Substitutions in a nanobody against RuvC

A tyrosine, flanked on its strand by a glutamine and a histidine, marked the site on the target, the bacterial crossover junction endodeoxyribonuclease RuvC. A neighbouring helix and a loop carrying acidic side chains completed the surface. The binder was a nanobody of 123 residues. Every structure and outcome described here was predicted by a model, and none was tested by experiment.

Target sequence: MIVAGIDPGLQNTGLAIVKKMDQSVELVQYHLVKNKQSDSFDARLKTIYDQIFDFFRSFRPDVVALEEVFYAKNAQVALKMGHARGVAILAAANSGIPVVEYSPREIKLSVTGNGNASKYQVQQMILKILGITEIPETFDITDAMAAAYCHSQRAKT

Starting nanobody: QVQLVESGGGLAQAGGSLRLSCAASGRTFIFYSMAWFRQPPGKEREFVAAGSSSGGKKYYADSVKGRFTISRDNAKNTVYLQMNSLKPEDTAVYYCAAGLVGPARSESEFAYWGQGTQVTVSS

Predicted starting complex, target first:
């Protein structure tokens, strides 16, 4: 089973693909979609959509895992997240790939065994699980890996 | 598939500069980590520099650190190696390589290779 994970954001969107095998999970690919603050809002959304769509076309995941948006402490951040998230879901829909969602607690629990783990703890554990020796440039990438890993552990085979 | 073509090699004086380019074909270029390797005369091919698909994470061999810079332009499907403060020891055939998973330093991690471009540094 090939599982994609997405950590949406207007500035940075993390993408990852893992392959679930009988007793292991292997990293297939990851990518960071970076936007410039100087780009227009619509151009930034188009870049996110285009790169996600091309990523799915290139690596053909069976399912996309996303972190649930539970509530926003900052309305401005929530709106920007929602736009990037909507674009990611649309790219999955146009690719014919189903979307599943997991809470932050579910993702953290799956990766670390602790539903209240820090982002740093999640990053360190997912890198160890996937055998990655070089730390990726942002948490967006490891958050995407963690979402994909979560589904790979919770999905019925 | 990705096809890689290096250019920009040639003759340089010690202390001089050269800029190598590696043009890639295909829509999947933006997802690959990219690297430069070199093969000095009579030696094994060795790692020079690598960069993540986003261009944010970069790694250098100790022998080139501070003198060489890897960069990429995803709009042009091109990766660059800026070589400054050149030394005769930098004389080699330089190869561009593409990997499927994050930046790596071992030849075995790269699936696609260019044909190489010669760099010669005279003293």
């Amino acid at each position: 089973m090939i599982v994609a994970g997405i950590d949406p954001g207007l500035q940075n969107t993390g993408l990852a693909i893992v392959k679930k095998m009988d007793q292991s999970v292997e990293l297939v690919q990851y990518h960071l979609v970076k936007n410039k603050q100087s780009d227009s809002f619509d151009a930034r959304l188009k870049t996110i959509y285009d790169q996600i769509f091309d990523f799915f076309r290139s690596f053909r995941p069976d399912v996309v895992a996303l972190e649930e948006v539970f509530y926003a402490k900052n309305a401005q951040v929530a709106l920007k997240m929602g736009h990037a998230r909507g674009v990611a879901i649309l790219a999955a829909a146009n690719s014919g790939i189903p979307v599943v969602e997991y809470s932050p607690r579910e993702i953290k629990l799956s990766v670390t065994g602790n539903g209240n783990a820090s982002k740093y703890q999640v990053q360190q554990m997912i890198l160890k699980i996937l055998g990655i020796t070089e730390i990726p440039e942002t948490f967006d990438i490891t958050d995407a890996m963690a979402a994909a890993y979560c589904h790979s552990q919770r999905a019925k085979t | 598939q990705v096809q890689l073509v290096e250019s920009g090699g040639g003759l340089a004086q010690a202390g001089g500069s050269l800029r190598l380019s590696c043009a890639a074909s295909g829509r999947t270029f933006i997802f690959y980590s990219m690297a430069w390797f070199r093969q000095p005369p009579g030696k094994e091919r060795e790692f020079v520099a690598a960069g993540s698909s986003s261009g944010g994470k970069k790694y250098y061999a100790d022998s080139v650190k501070g003198r060489f810079t890897i960069s990429r332009d995803n709009a042009k499907n091109t990766v660059y190696l800026q070589m400054n403060s050149l030394k005769p020891e930098d004389t080699a055939v330089y190869y561009c390589a593409a990997g499927l998973v994050g930046p790596a330093r071992s030849e075995s991690e790269f699936a696609y290779w260019g044909q190489g471009t010669q760099v010669t540094v005279s003293s």

Residues were numbered sequentially along each chain, without an antibody numbering scheme. In the starting model, the binder's Phe31 in CDR1 lay against the target's His31, Asp54, Phe55, Ser58 and Phe59, and its backbone hydrogen-bonded to the target's Gln29. The binder's Arg27 formed a salt bridge with the target's Asp54. CDR2 reached the target's His31, Glu134 and Glu137, while CDR3 met its Leu27 and Gln29.

Trial 1. G102Y with P103G, both in CDR3, was a predicted improvement on the starting design. The binder's Gly102 had only grazed the target's Tyr30. Tyr102 rested against the target's Leu27, Tyr30 and Ile132 and made a backbone-to-backbone hydrogen bond with Val28. The binder's Pro103 had made little contact, and Gly103 made none that lasted. The pose shifted: CDR2 lost the target's Glu137 but gained a hydrogen bond to Thr133, and the binder's Leu100 reached the target's Phe59. The ring plausibly covered a hydrophobic patch while the glycine let the loop adjust, though their effects were not separated. Both were carried forward.

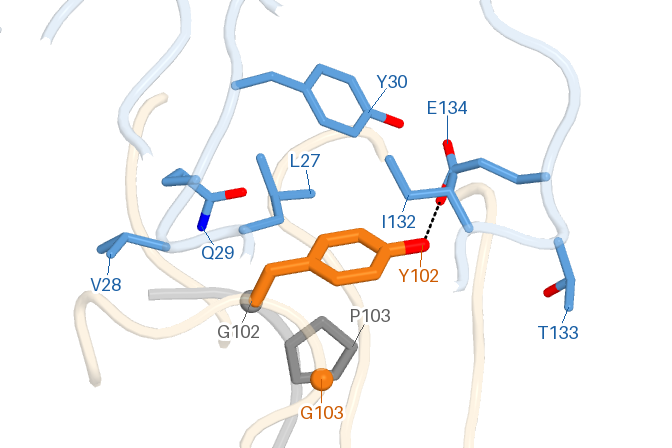
G102Y and P103G near the target's Leu27, Val28, Tyr30 and Ile132, with the old binder laid onto the new pose, old side chains in gray, new ones in orange and target residues in blue. These views use one predicted model apiece and draw its polar contacts as dashes; a bond that most other predictions lack is treated as absent in the text.

Trial 2. The short version for F31T in CDR1 with L100H in CDR3: likely much worse binding. The binder's Phe31 and Leu100 had both leaned on the target's helix, sharing Phe59. With threonine and histidine in their places, the model could not position the nanobody reliably. Smaller or more polar groups probably suited this aromatic surface poorly, but either substitution could have been responsible. Neither was kept.

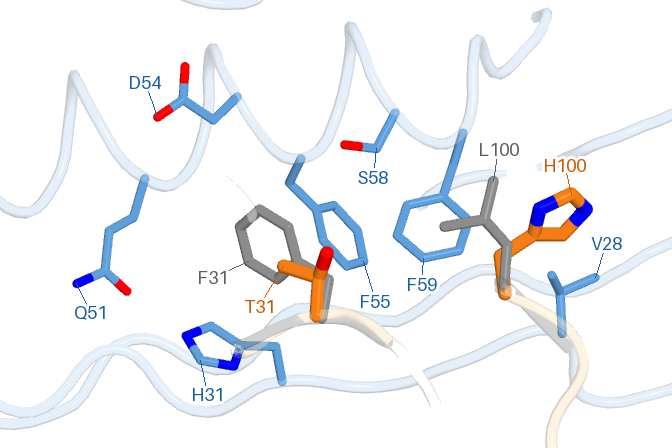
F31T and L100H near the target's His31, Phe55, Ser58 and Phe59, with the variant laid onto the earlier design's pose.

Trial 3. S53A in CDR2 was predicted to be unfavorable for binding. The binder's Ser53 had brushed the target's Gln29 and Tyr30, and alanine, lacking the hydroxyl, brushed only Gln29. So small a difference in contacts did not explain the result. Serine stayed.

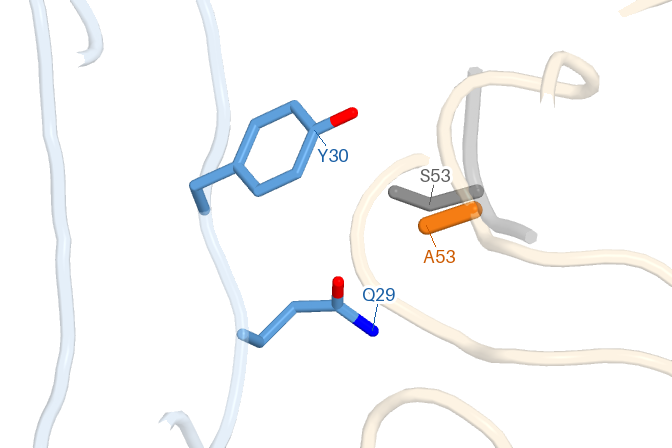
S53A beside the target's Gln29 and Tyr30.

Trial 4. V101K in CDR3 gave a predicted improvement on the running best. The binder's Val101 had made only glancing contact with the target's Val28 and Gln29, whereas the long, positively charged lysine formed a salt bridge with its Glu26. The binder's Ser54 also settled against the target's Tyr30 and hydrogen-bonded to its backbone, and the backbone of the binder's Leu100 bonded to the target's Gln29. The gain may have come from the charge pair, these adjustments or both. Lys101 joined the running best.

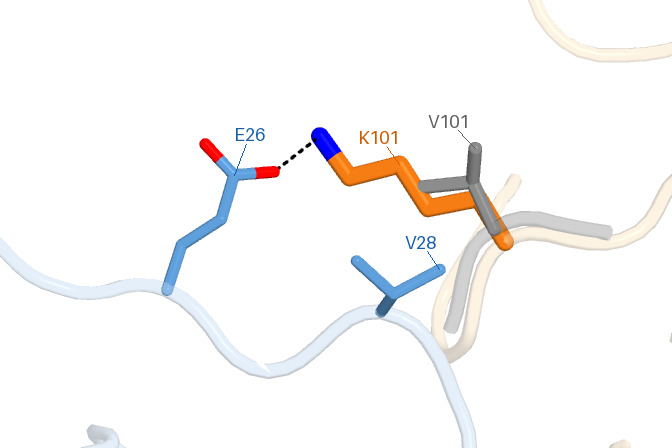
V101K beside the target's Glu26 and Val28.

Trial 5. For K101N, the short version was likely worse binding. Asparagine, shorter and uncharged, gave up the salt bridge to the target's Glu26 and merely skimmed Val28 and Gln29. The binder's Ser54 also lost its hold on the target's Tyr30. Asparagine apparently offered nothing to make up for those losses, and lysine was retained.

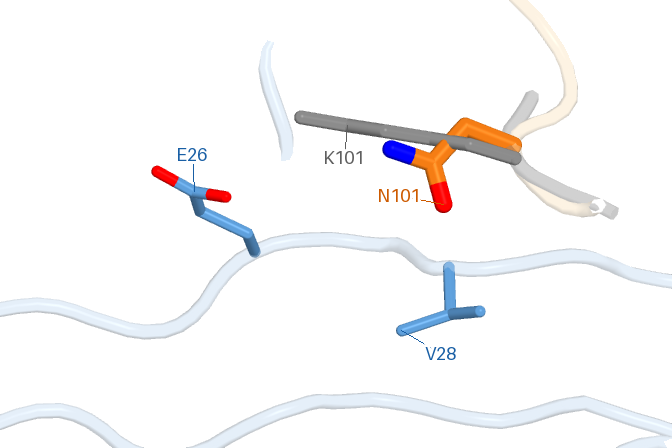
K101N beside the target's Glu26 and Val28.

Trial 6. S53Y in CDR2 with K101E in CDR3 was predicted to be strongly unfavorable. The binder's Ser53 had sat lightly against the target's Gln29 and Tyr30, and its Lys101 had paired with the target's Glu26. The variant yielded no dependable binding arrangement. Glutamate might have been repelled by Glu26, and tyrosine might have crowded the strand, but the trial could not distinguish these possibilities. Both were discarded.

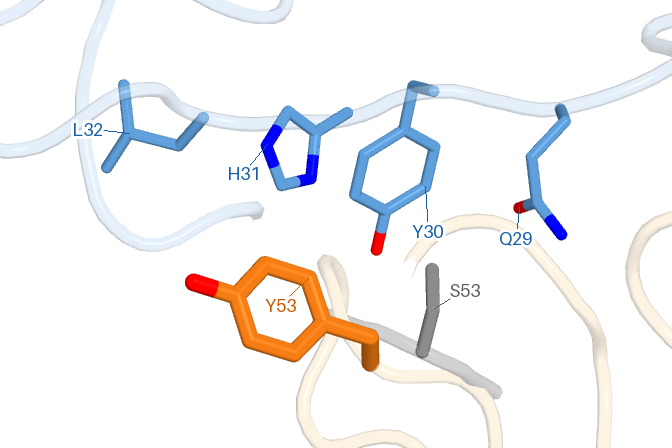
S53Y near the target's Gln29, Tyr30, His31 and Leu32.

Trial 7. S53R was a predicted regression from the running best. Where serine had hardly made contact, arginine lay along the target's Tyr30 and formed a salt bridge with Glu137. However, the binder's Ser54 lost the target's Tyr30, and the backbone hydrogen bond to the target's Gln29 passed from the binder's Leu100 to its Ser52. The binder's Arg27 also came close to the like charge of the target's Arg57. Accommodating the long side chain seemed to cost more than the salt bridge returned, so Ser53 remained.

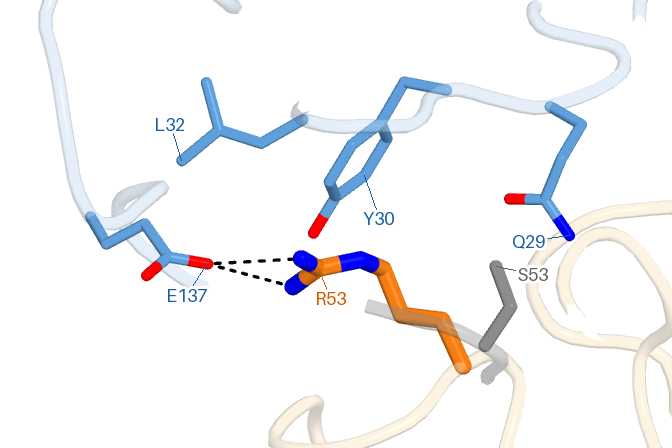
S53R near the target's Gln29, Tyr30 and Glu137.

Trial 8. The short version for G99S with K101L, both in CDR3: likely much better binding. Position 99 had no lasting contact with the target as either glycine or serine. Leu101 surrendered the salt bridge to the target's Glu26 and only grazed Val28 and Gln29. The binder's Tyr102 gained contact with the target's Glu134, but its Phe31 lost the target's Gln51 and its Ser54 lost the target's Tyr30. These contacts did not account for so large a gain. A better-organized loop was one possibility, since serine is less flexible than glycine. Both substitutions were carried forward, with neither credited alone.

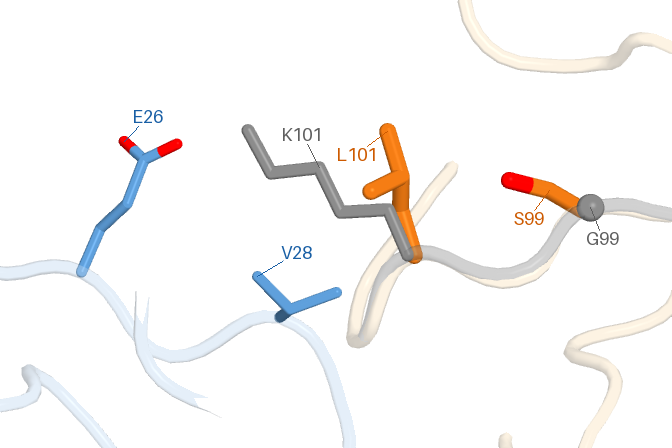
K101L and G99S, with the target's Glu26 and Val28.

Trial 9. R27K in CDR1 with S52D in CDR2 was unfavorable for predicted binding. Lysine still touched the target's Asp54 but did not reproduce arginine's salt bridge, despite carrying the same charge. The binder's Ser52 had made no lasting contact, whereas Asp52 brought a negative charge near the target's Glu134, and the binder's Tyr102 stopped resting against that glutamate. Either the lost attraction or the new repulsion could have hurt. Neither substitution was kept.

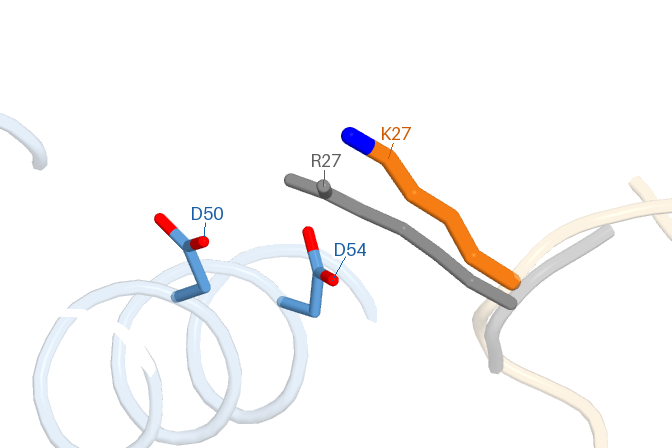
R27K near the target's Asp50 and Asp54.

Trial 10. R27D came out as a predicted regression from the running best. The binder's Arg27 had lain against the target's Asp54 and paired with its charge. Aspartate did neither and only skimmed the target's Arg57 and Ser58. Together with the previous trial, this suggested that arginine's reach and broad charged tip suited Asp54. Arg27 stayed.

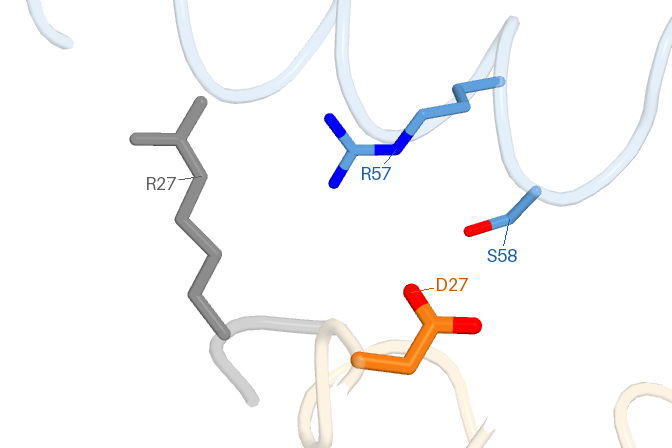
R27D near the target's Arg57 and Ser58, with the old binder laid onto the new pose.

Trial 11. For L101V with Y102W in CDR3, the short version was likely far worse binding. The binder's Leu101 had made little contact, but its Tyr102 had touched the target's Leu27, Gln29, Tyr30, Ile132 and Glu134, with hydrogen bonds to Glu134 and the backbone of Val28. The model found no trustworthy placement for the variant. Valine had been tolerated at 101 earlier, so suspicion fell on tryptophan, which is bulkier and lacks the hydroxyl, although it was not tried alone. Both were dropped.

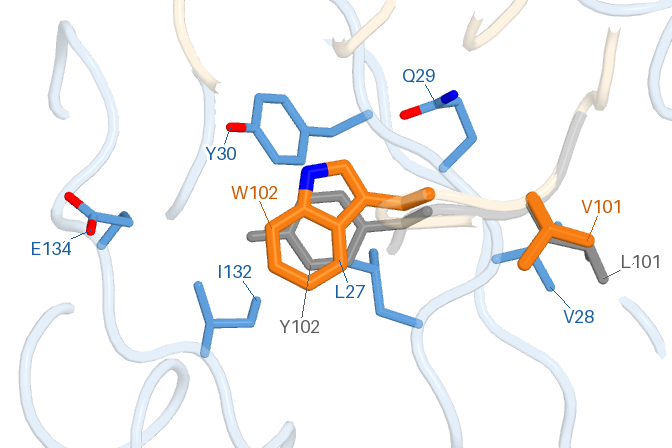
Y102W and L101V near the target's Leu27, Val28, Tyr30, Ile132 and Glu134.

Trial 12. S54K in CDR2 was computed to be unfavorable for binding. Serine had lightly touched the target's Tyr30, whereas lysine lay against its His31, and the binder's Lys57 gained a backbone hydrogen bond with the target's Glu134. The added contacts left the decline unexplained, though the new charge had found no acidic partner. Ser54 was retained.

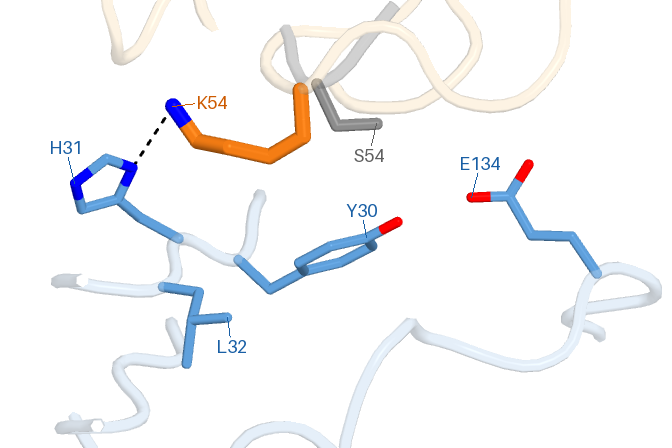
S54K near the target's Tyr30, His31 and Glu134.

Trial 13. F31L in CDR1 with L101F in CDR3 was a large predicted regression from the running best. The ring of the binder's Phe31 had nestled among the target's His31, Asp54, Phe55 and Phe59, while its Leu101 had been peripheral. The variant could not be placed with confidence. Leucine may have been a poor replacement for a flat ring among aromatic neighbours, or phenylalanine at 101 may have disturbed CDR3. Neither was kept.

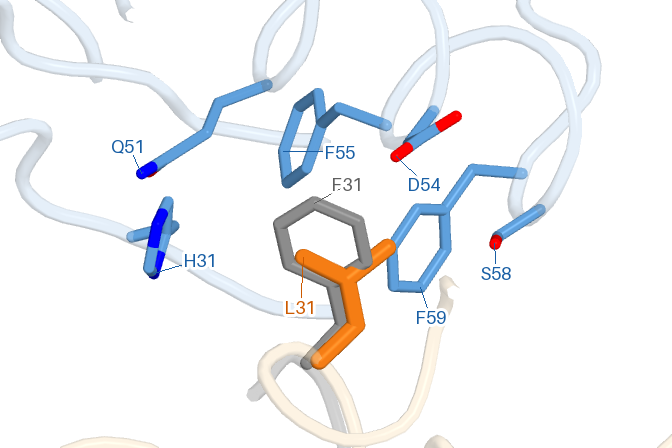
F31L near the target's His31, Asp54, Phe55 and Phe59.

Trial 14. The short version for S33D in CDR1 with S53A in CDR2: likely better binding. The binder's Ser33 had scarcely reached the target's Gln29, but Asp33 hydrogen-bonded to it, a natural pairing of carboxylate and amide. Ala53 only brushed Gln29, as in trial 3, and the binder's Ser54 regained contact with the target's Tyr30. Because S53A alone had fared worse, Asp33 was the likelier source of the gain, although the background had since changed. Both entered the running best.

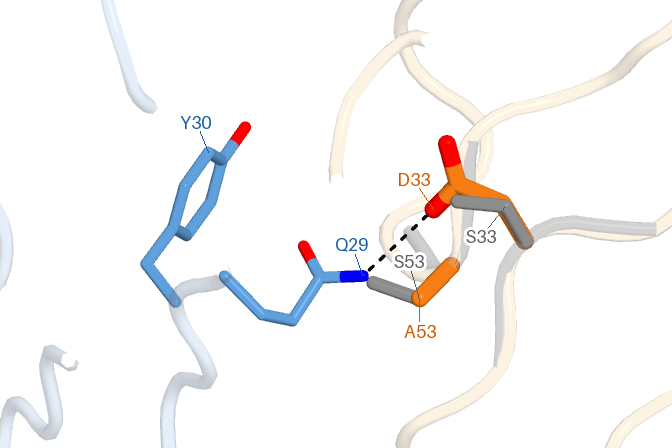
S33D and S53A beside the target's Gln29 and Tyr30.

Trial 15. F31Y in CDR1 with G56K in CDR2 was predicted to be unfavorable. Tyrosine preserved phenylalanine's contacts and added a hydrogen bond to the backbone of the target's Gln51. The binder's Gly56 had grazed the target's Glu134, whereas Lys56 lay against Glu137 without forming a salt bridge. The contacts offered no clear cause, though burying a hydroxyl or replacing a flexible loop glycine can each carry a cost. Both were discarded.

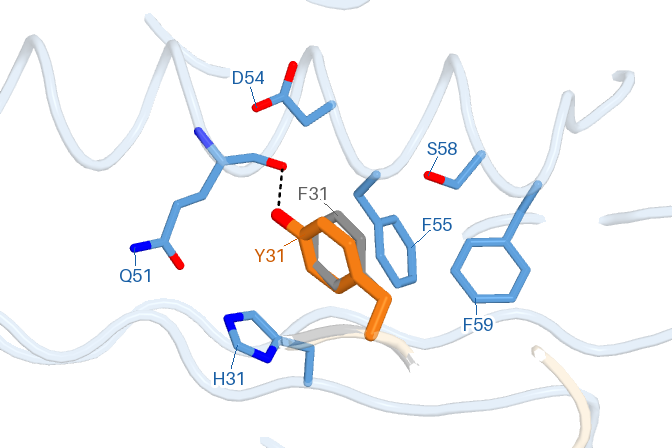
F31Y near the target's His31, Gln51, Phe55 and Phe59.

The best design overall came from trial 14 and differed from the start by S33D, S53A, G99S, V101L, G102Y and P103G. It was predicted to bind far better than the starting nanobody, and its interface was modelled with confidence.

Final nanobody: QVQLVESGGGLAQAGGSLRLSCAASGRTFIFYDMAWFRQPPGKEREFVAAGSASGGKKYYADSVKGRFTISRDNAKNTVYLQMNSLKPEDTAVYYCAASLLYGARSESEFAYWGQGTQVTVSS

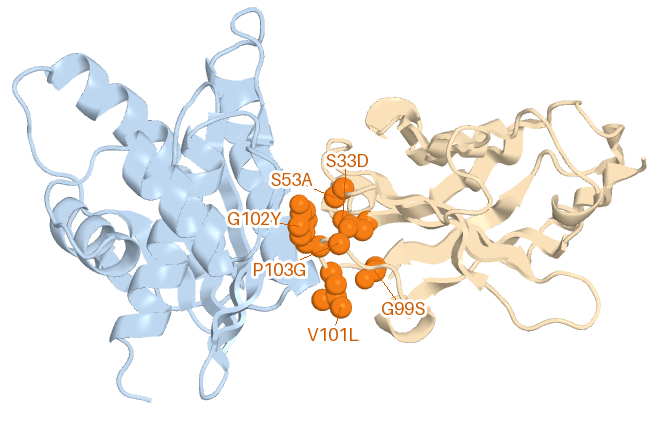
The whole final complex, with the target in pale blue, the binder in pale orange and the side chains that differ from the start as orange spheres.

For this target, the predictions favored an aromatic ring on each side of the strand bearing its Tyr30. The binder's Phe31 met the target's His31, Phe55 and Phe59, supported by hydrophobic Ile30 and Leu100. The binder's Tyr102 covered the target's Leu27, Tyr30 and Ile132 while bonding to Val28 and Glu134. Around them, the models favored the binder's Arg27 for the target's Asp54 and its Asp33 for the target's Gln29, with the binder's Lys57 bonding to the target's Thr133. Small side chains were preferred at binder positions 53 and 54, and Leu101 did best in company with Ser99.

The predictions counted against long or bulky residues at 53 and 54 and against replacing Arg27. They also cautioned against acids near the target's Glu26 or Glu134 and against altering Phe31 or Tyr102, though that evidence came only from paired substitutions. An extra salt bridge or hydrogen bond was not in itself enough to improve predicted binding.